Engineer: This site on a bacterial PadR-like transcriptional regulator mixes aromatic rings with lysines, arginines and a few acids, so a binder faces both greasy and charged surfaces.

The target is: MATKALIAASTKPMVLSILSYGENYGYNIIQEVERMSGGELQWTDAMLYPVLKRMEKEKLISSRWVKTESGRKRKYYKITDTGRAKLTEEKTQWLNVNTIFESLWGNQDRLSLTEIQIPIQ

The starting minibinder is: HESEEEKRERLARLYEEISEKFLKEFKEEVEKVDSPEAVRELLARAYERMSEVNRELGPEYEDDFAEVTDKATDLADKKLEELEQ

Modelled complex:
């Protein structure tokens, strides 16, 4: 189960990343994050939608209402050029930290390879 | 005797009525607070409350959730601007 701090730290960069692949809507974003995280990130609409609204105010994303075939309307979000620049910055920061951890854990991972059973199972 | 389409329309109207009552109450509450922190707390509770309503009615109402919470956020932002001028 993901902690509240981890959820807060990962929300903006994950939203930007998802939207960099195309327009999306809130419910689908929640489902994609849950699937990709194997259930570790179980976002709620109460958690996500305030973030989306703030990101829109910061002009990192834009939104529009689209009428669906069922006659209901759906709010779609789209990443902006400003949002893409922010995503590049976020990717650099996260990858830099990951690189540091991989350097620190590299020998431990090799020392722990005798404990890896997934490929044998 | 109610068709699936008639049921969906009935539930949509019910959600709209709940949302209208909620927004009226939210507007009244936000007008009474006197600090940015109180406004932000009210807004956070608004998202949680409407999330609970959305879960009770079903996932197909997520777009209605977005619409009502957008309106609540706009009311909160207006109050924040007044307090921070």
């Amino acid at each position: 189960m993901a902690t509240k701090a981890l959820i807060a730290a990962s929300t903006k960069p994950m939203v930007l990343s998802i939207l960099s692949y195309g327009e999306n809507y809130g419910y689908n974003i929640i489902q994609e994050v849950e699937r990709m995280s194997g259930g570790e990130l179980q976002w709620t609409d109460a958690m996500l939608y305030p973030v989306l609204k703030r990101m829109e105010k910061e002009k990192l994303i834009s939104s529009r209402w689209v009428k669906t075939e069922s006659g209901r309307k759906r709010k779609y979000y789209k990443i902006t050029d400003t949002g893409r620049a922010k995503l590049t910055e976020e990717k650099t920061q996260w990858l830099n930290v990951n690189t540091i951890f991989e350097s620190l854990w590299g020998n431990q991972d090799r020392l722990s390879l005798t404990e890896i059973q997934i490929p044998i199972q | 005797h109610e068709s699936e389409e008639e049921k969906r329309e009935r539930l949509a109207r019910l959600y709209e009525e709940i949302s209208e009552k909620f927004l009226k109450e939210f507007k009244e509450e936000v007008e009474k607070v006197d600090s940015p922190e109180a406004v932000r707390e009210l807004l956070a509770r608004a998202y949680e409350r409407m999330s609970e309503v959305n879960r009770e009615l079903g996932p197909e109402y997520e777009d209605d959730f977005a619409e009502v919470t957008d309106k609540a956020t706009d009311l909160a932002d207006k109050k924040l601007e007044e307090l921070e001028q």

Analyst: All structures and binding effects here, however plausible, are computed rather than measured. The binder meets the site with its second helix, including positions 47 to 54, a loop around 59 to 61, and its third helix, from 62 onward.

Engineer: Replaced residues are always the binder's, and their partners the target's. The first step changes tyrosine 47 to tryptophan, serine 51 to leucine, glutamate 62 to aspartate and aspartate 64 to valine. Tyr47 rests against Ala46, Tyr49 and Pro50, Ser51 hydrogen-bonds to Asp45, Glu62 touches Tyr27, and Asp64 salt-bridges Arg72. What should I expect?

Analyst: Expect far weaker binding, with no reliable placement. Crowding and lost polar partners may both contribute. The start remains the baseline, which changes only when a step improves on it.

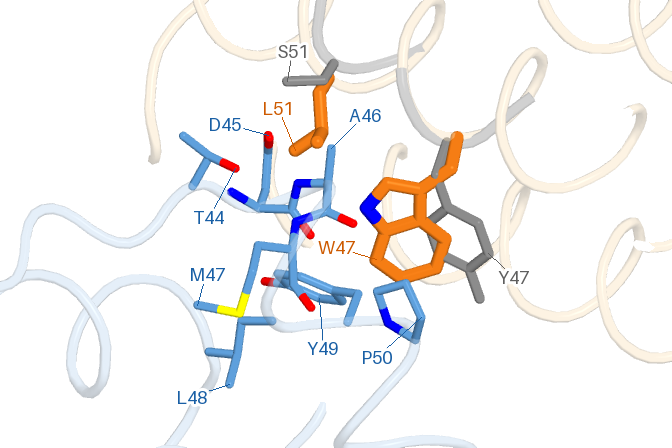
Tyrosine 47 to tryptophan and serine 51 to leucine, overlaid on the earlier pose, with old side chains gray, new ones orange and target residues, including Asp45 and Tyr49, blue. Dashes in these pictures mark polar contacts in a single prediction; the description keeps to bonds found in a majority of the models.

Engineer: Take tyrosine 47 to valine and aspartate 64 to glutamate, with those same partners. True or false: binding weakens?

Analyst: True, predicted binding falls sharply, and no dependable complex emerges. Valine may be too short to cover the ring's patch, though the longer acid could also matter.

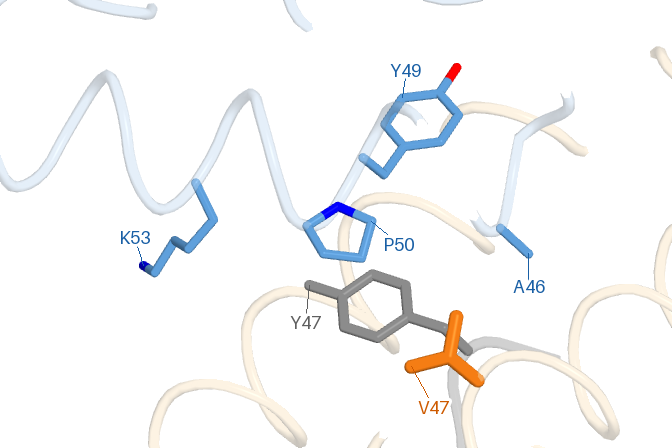
Tyrosine 47 to valine, near target Ala46, Tyr49 and Pro50.

Engineer: Phe65 lies against Asp45 and Tyr49, while Glu67 touches Trp65 and pairs with Lys73. Stronger or weaker with phenylalanine 65 to serine and glutamate 67 to aspartate?

Analyst: Weaker, the prediction suggests, with uncertain placement. Both side chains shorten, perhaps falling short of their partners.

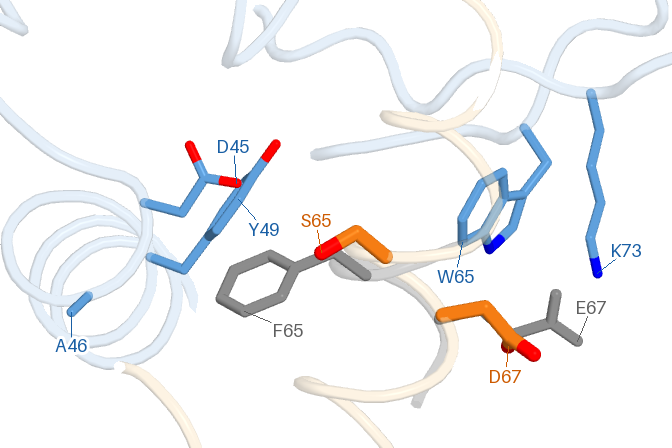
Phenylalanine 65 to serine and glutamate 67 to aspartate, near target Tyr49 and Trp65.

Engineer: What about glutamate 48 to arginine and aspartate 74 to glutamate? Glu48 grazes Ala46, and Asp74 salt-bridges Lys53.

Analyst: Expect weaker binding. Arg48 still grazes Ala46, but Glu74 loses the bridge, suggesting that length matters as well as charge.

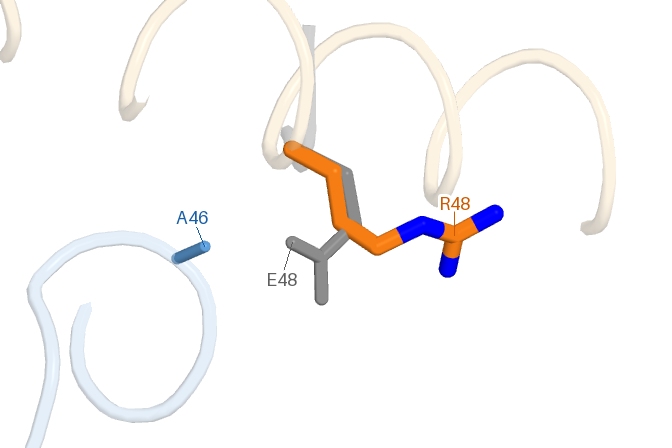
Glutamate 48 to arginine, beside target Ala46.

Engineer: Tyr61 leans on Arg72, and Phe65 on Asp45 and Tyr49. True or false: tyrosine 61 to phenylalanine with phenylalanine 65 to tyrosine binds less well?

Analyst: False; predicted binding improves, making this the baseline. Both rings keep their partners. Binder Asp63 gains a hydrogen bond to target Lys75's backbone, while binder Asn54 loses one to Asp45. The fit may settle better, but neither replacement can be credited alone.

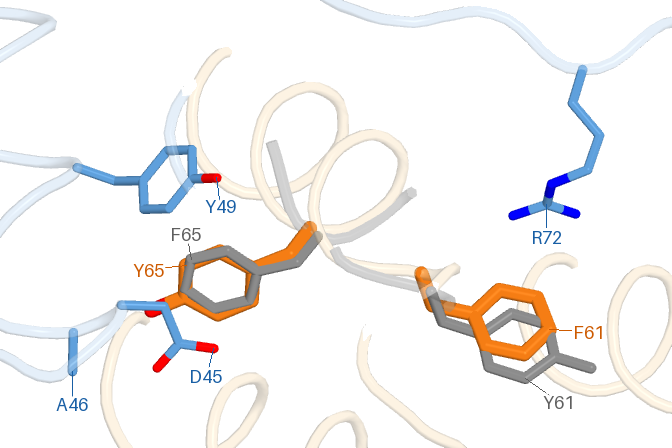
Tyrosine 61 to phenylalanine and phenylalanine 65 to tyrosine, near target Arg72 and Tyr49.

Engineer: Stronger or weaker with glutamate 62 to arginine and aspartate 63 to glutamate? Glu62 touches Tyr27 and the like-charged Asp45. Asp63 bridges Arg74 and contacts Trp65, Lys73 and Lys75.

Analyst: Weaker, as modelled. Arg62 keeps Tyr27, but Glu63 merely touches Arg74. Losing the salt bridge and backbone bond probably outweighs any relief from repulsion.

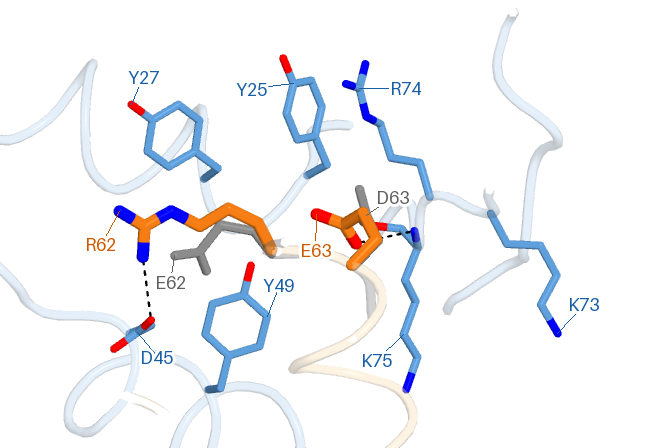
Glutamate 62 to arginine and aspartate 63 to glutamate, near target Tyr27 and Arg74.

Engineer: Pro59 sits against Tyr27, and Thr73 against Lys53. What follows from proline 59 to lysine and threonine 73 to alanine?

Analyst: Expect stronger binding, and both carry forward. Lys59 has no lasting partner, while Ala73 keeps Lys53. Binder Ala66 now reaches Lys75, and binder Glu62 no longer crowds Asp45, so the benefit may be indirect.

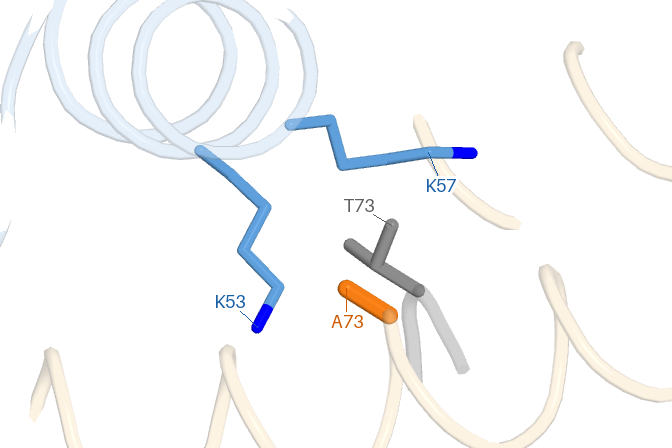
Threonine 73 to alanine, near target Lys53 and Lys57.

Engineer: Now tyrosine 47 to histidine, glutamate 48 to arginine, aspartate 63 to tryptophan and glutamate 67 to phenylalanine. The originals meet the Tyr49 patch, Ala46, Arg74 and Trp65, respectively. True or false: binding suffers?

Analyst: True, it is predicted to be far weaker, with no trustworthy placement. Removing three acids plausibly hurts against this basic surface, and histidine offers a smaller ring.

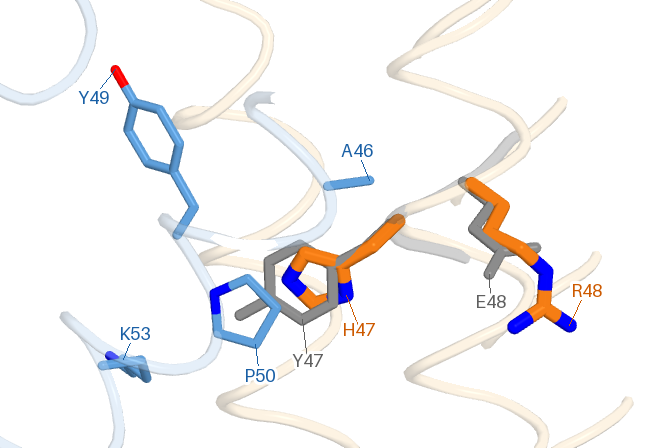
Tyrosine 47 to histidine and glutamate 48 to arginine, overlaid on the earlier pose near target Ala46 and Tyr49.

Engineer: In the loop, Glu60 brushes Arg72 and Phe61 rests on it. Stronger or weaker with glutamate 60 to tyrosine and phenylalanine 61 to alanine?

Analyst: Weaker, by prediction. Neither newcomer holds a contact. Alanine presumably cannot replace a ring lying against arginine.

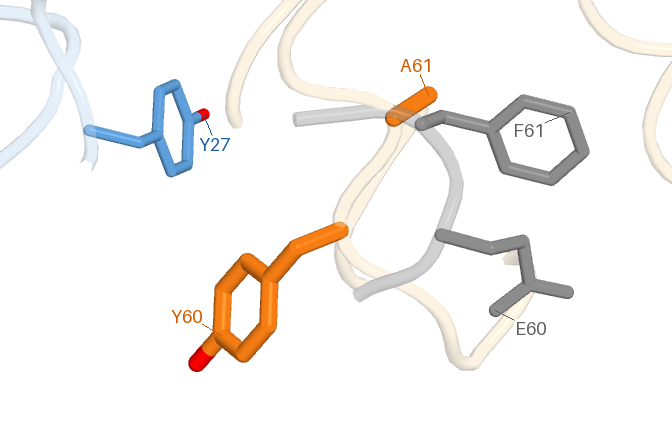
Glutamate 60 to tyrosine and phenylalanine 61 to alanine, with the old binder overlaid on the new pose near target Tyr27.

Engineer: What of glutamate 48 to phenylalanine, glutamate 60 to leucine, glutamate 67 to aspartate and aspartate 74 to serine? The first two graze Ala46 and Arg72, Glu67 touches Trp65, and Asp74 bridges Lys53.

Analyst: Expect much weaker binding. The binder shifts, and Asp67 gains a bridge to Arg72, but Ser74 loses Lys53, binder Ser51 loses its Asp45 bond, and binder Phe61 leaves Arg72. The new contacts apparently cannot compensate.

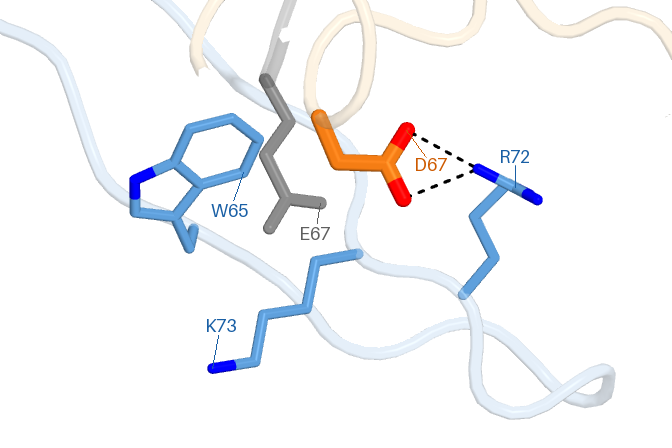
Glutamate 67 to aspartate, near target Trp65 and Arg72.

Engineer: Binder Tyr47 and Tyr65 both touch target Tyr49. True or false: tyrosine 47 to phenylalanine with tyrosine 65 to methionine weakens binding?

Analyst: True, modelled binding drops steeply, and the placement is unresolved. The hydroxyl at 47, the ring at 65, or both may matter.

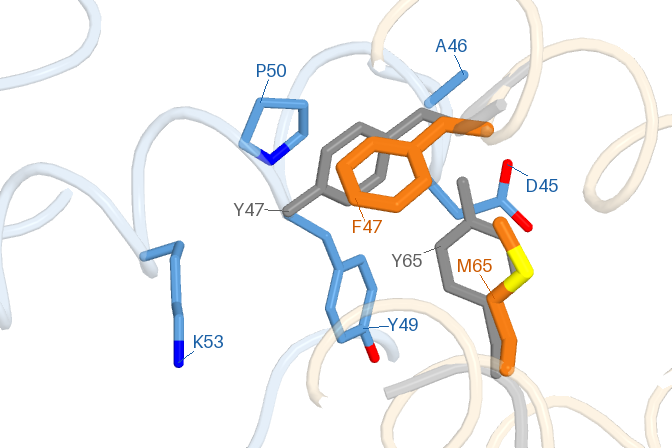
Tyrosine 47 to phenylalanine and tyrosine 65 to methionine, overlaid on the earlier pose around target Tyr49.

Engineer: Consider valine 33 to alanine, lysine 59 to proline, glutamate 62 to alanine and aspartate 77 to tyrosine. The first two, in loops, lack steady partners. Glu62 touches Tyr27, and Asp77 bridges Lys57. Stronger or weaker?

Analyst: Stronger in the prediction, so all four enter the baseline. Ala33 makes no contact, Pro59 and Ala62 touch Tyr27, and Tyr77 lies against Lys53 and Lys57. Binder Asp70 also gains a bridge to Lys53. A ring may suit the lysines' hydrocarbon stems, though its contribution is not isolated.

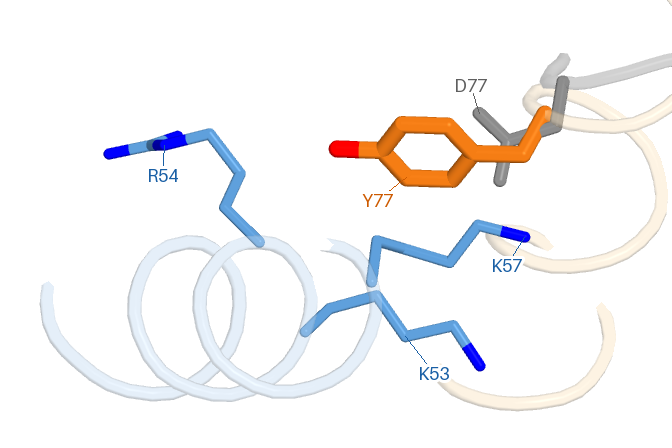
Aspartate 77 to tyrosine, near target Lys53 and Lys57.

Engineer: Glu48 grazes Ala46, Pro59 touches Tyr27, Asp63 bridges Arg74, and Ala66 meets Tyr49. What happens with glutamate 48 to lysine, proline 59 to alanine, aspartate 63 to asparagine and alanine 66 to valine?

Analyst: Expect far weaker binding. Val66 adds Trp65 and Lys75, and Asn63 bonds to Lys73's backbone, but the Arg74 bridge disappears and Ala59 loses Tyr27. The lost charge pairing may outweigh the added contact.

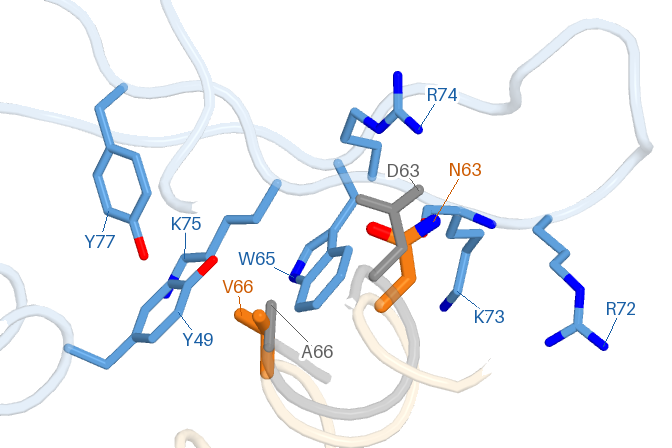
Aspartate 63 to asparagine and alanine 66 to valine, near target Arg74 and Tyr49.

Engineer: Take glutamate 60 to aspartate, alanine 62 to glutamine, tyrosine 65 to phenylalanine and alanine 66 to leucine. Glu60 brushes Arg72, Ala62 touches Tyr27, and the others share Tyr49. True or false: binding declines?

Analyst: True, as computed. Asp60 and Gln62 keep those partners and Leu66 adds Trp65 and Lys75, but Phe65 loses steady contact. Phenylalanine made contact there in the starting design, so the bulky leucine may be displacing it.

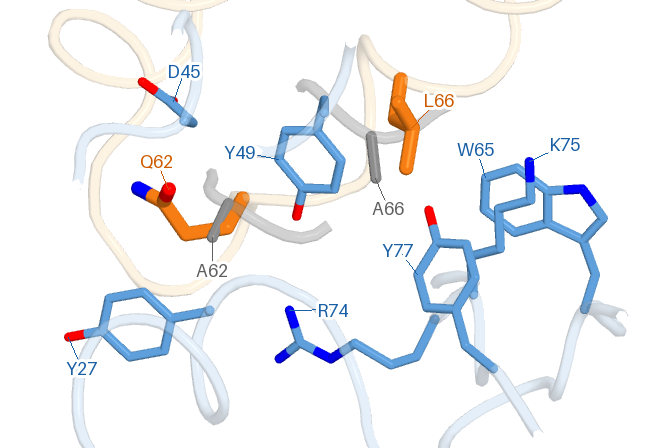
Alanine 66 to leucine and alanine 62 to glutamine, near target Tyr49 and Tyr27.

Engineer: Stronger or weaker with tyrosine 47 to methionine and alanine 62 to isoleucine? The originals cover the Tyr49 patch and Tyr27.

Analyst: Much weaker, the prediction says. Ile62 keeps Tyr27, and Met47 keeps Ala46 and Pro50 but misses Tyr49, suggesting that the contact between rings matters.

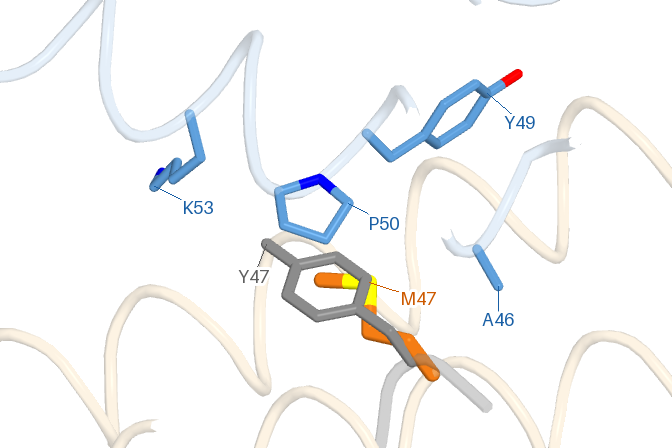
Tyrosine 47 to methionine, near target Ala46, Tyr49 and Pro50.

Engineer: And glutamate 67 to aspartate with tyrosine 77 to arginine? Glu67 touches Trp65, and Tyr77 covers Lys53 and Lys57.

Analyst: Expect a large loss. Asp67 keeps Trp65 and bridges Lys73, but Arg77 finds no stable partner, probably repelled by the lysines.

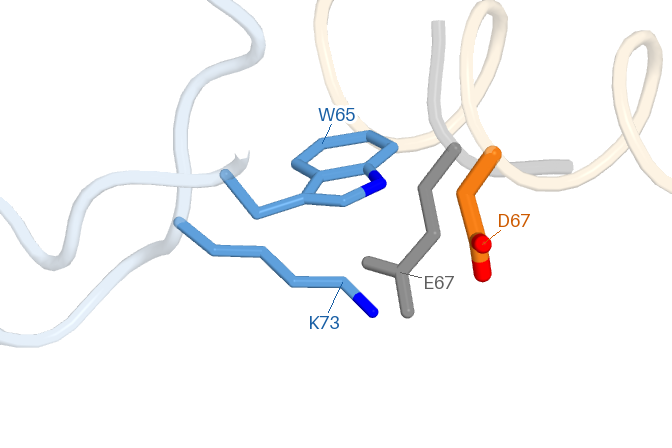
Glutamate 67 to aspartate, near target Trp65 and Lys73.

Engineer: Asp70 bridges Lys53 and Lys75 near Glu56, and Tyr77 covers its two lysines. True or false: aspartate 70 to lysine with tyrosine 77 to aspartate binds less well?

Analyst: True, far less well by prediction, with no convincing placement. Earlier baselines tolerated Asp77, so the charge reversal between two target lysines is the likelier cause.

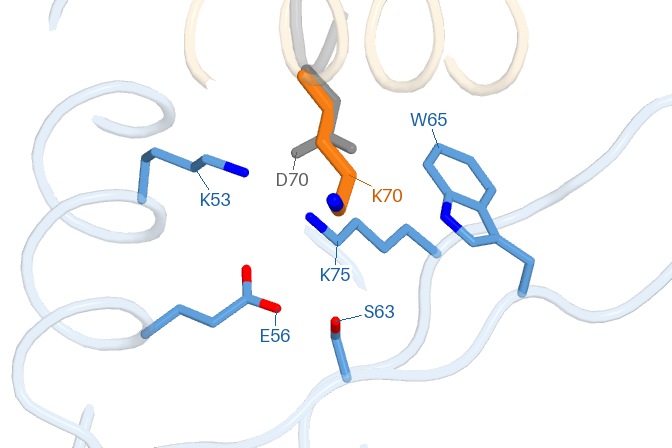
Aspartate 70 to lysine, overlaid on the earlier pose near target Lys53, Glu56 and Lys75.

Engineer: Which design comes out best overall?

Analyst: The baseline from step twelve, with a confidently modelled interface and far better predicted binding than the start: HESEEEKRERLARLYEEISEKFLKEFKEEVEKADSPEAVRELLARAYERMSEVNRELGPEFADDYAEVTDKAADLAYKKLEELEQ

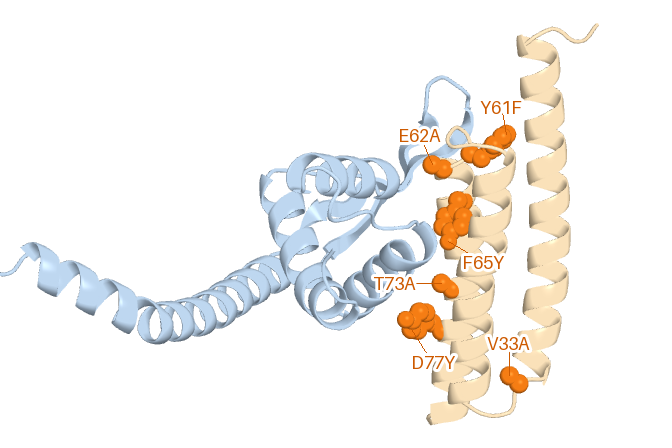
The final complex, with the target pale blue, the binder pale orange and side chains differing from the start as orange spheres.

Engineer: What does this target want from a binder?

Analyst: The predictions favor rings supported by short acids, though grouped replacements leave individual roles inferred. Binder Tyr47 and Tyr65 meet target Tyr49, Phe61 lies on target Arg72, and Tyr77 covers target Lys53 and Lys57. Binder aspartates 63, 64, 70 and 74 pair with target Arg74, Arg72, Lys75 and Lys53, respectively, while binder Ser51 bonds to target Asp45. Alanine suffices at 62, 66 and 73. The predictions argue against replacing Tyr47, removing the rings at 61 or 65, lengthening or neutralizing the acids at 63 and 74, adding bulk at 66, and placing positive charge at 70 or 77.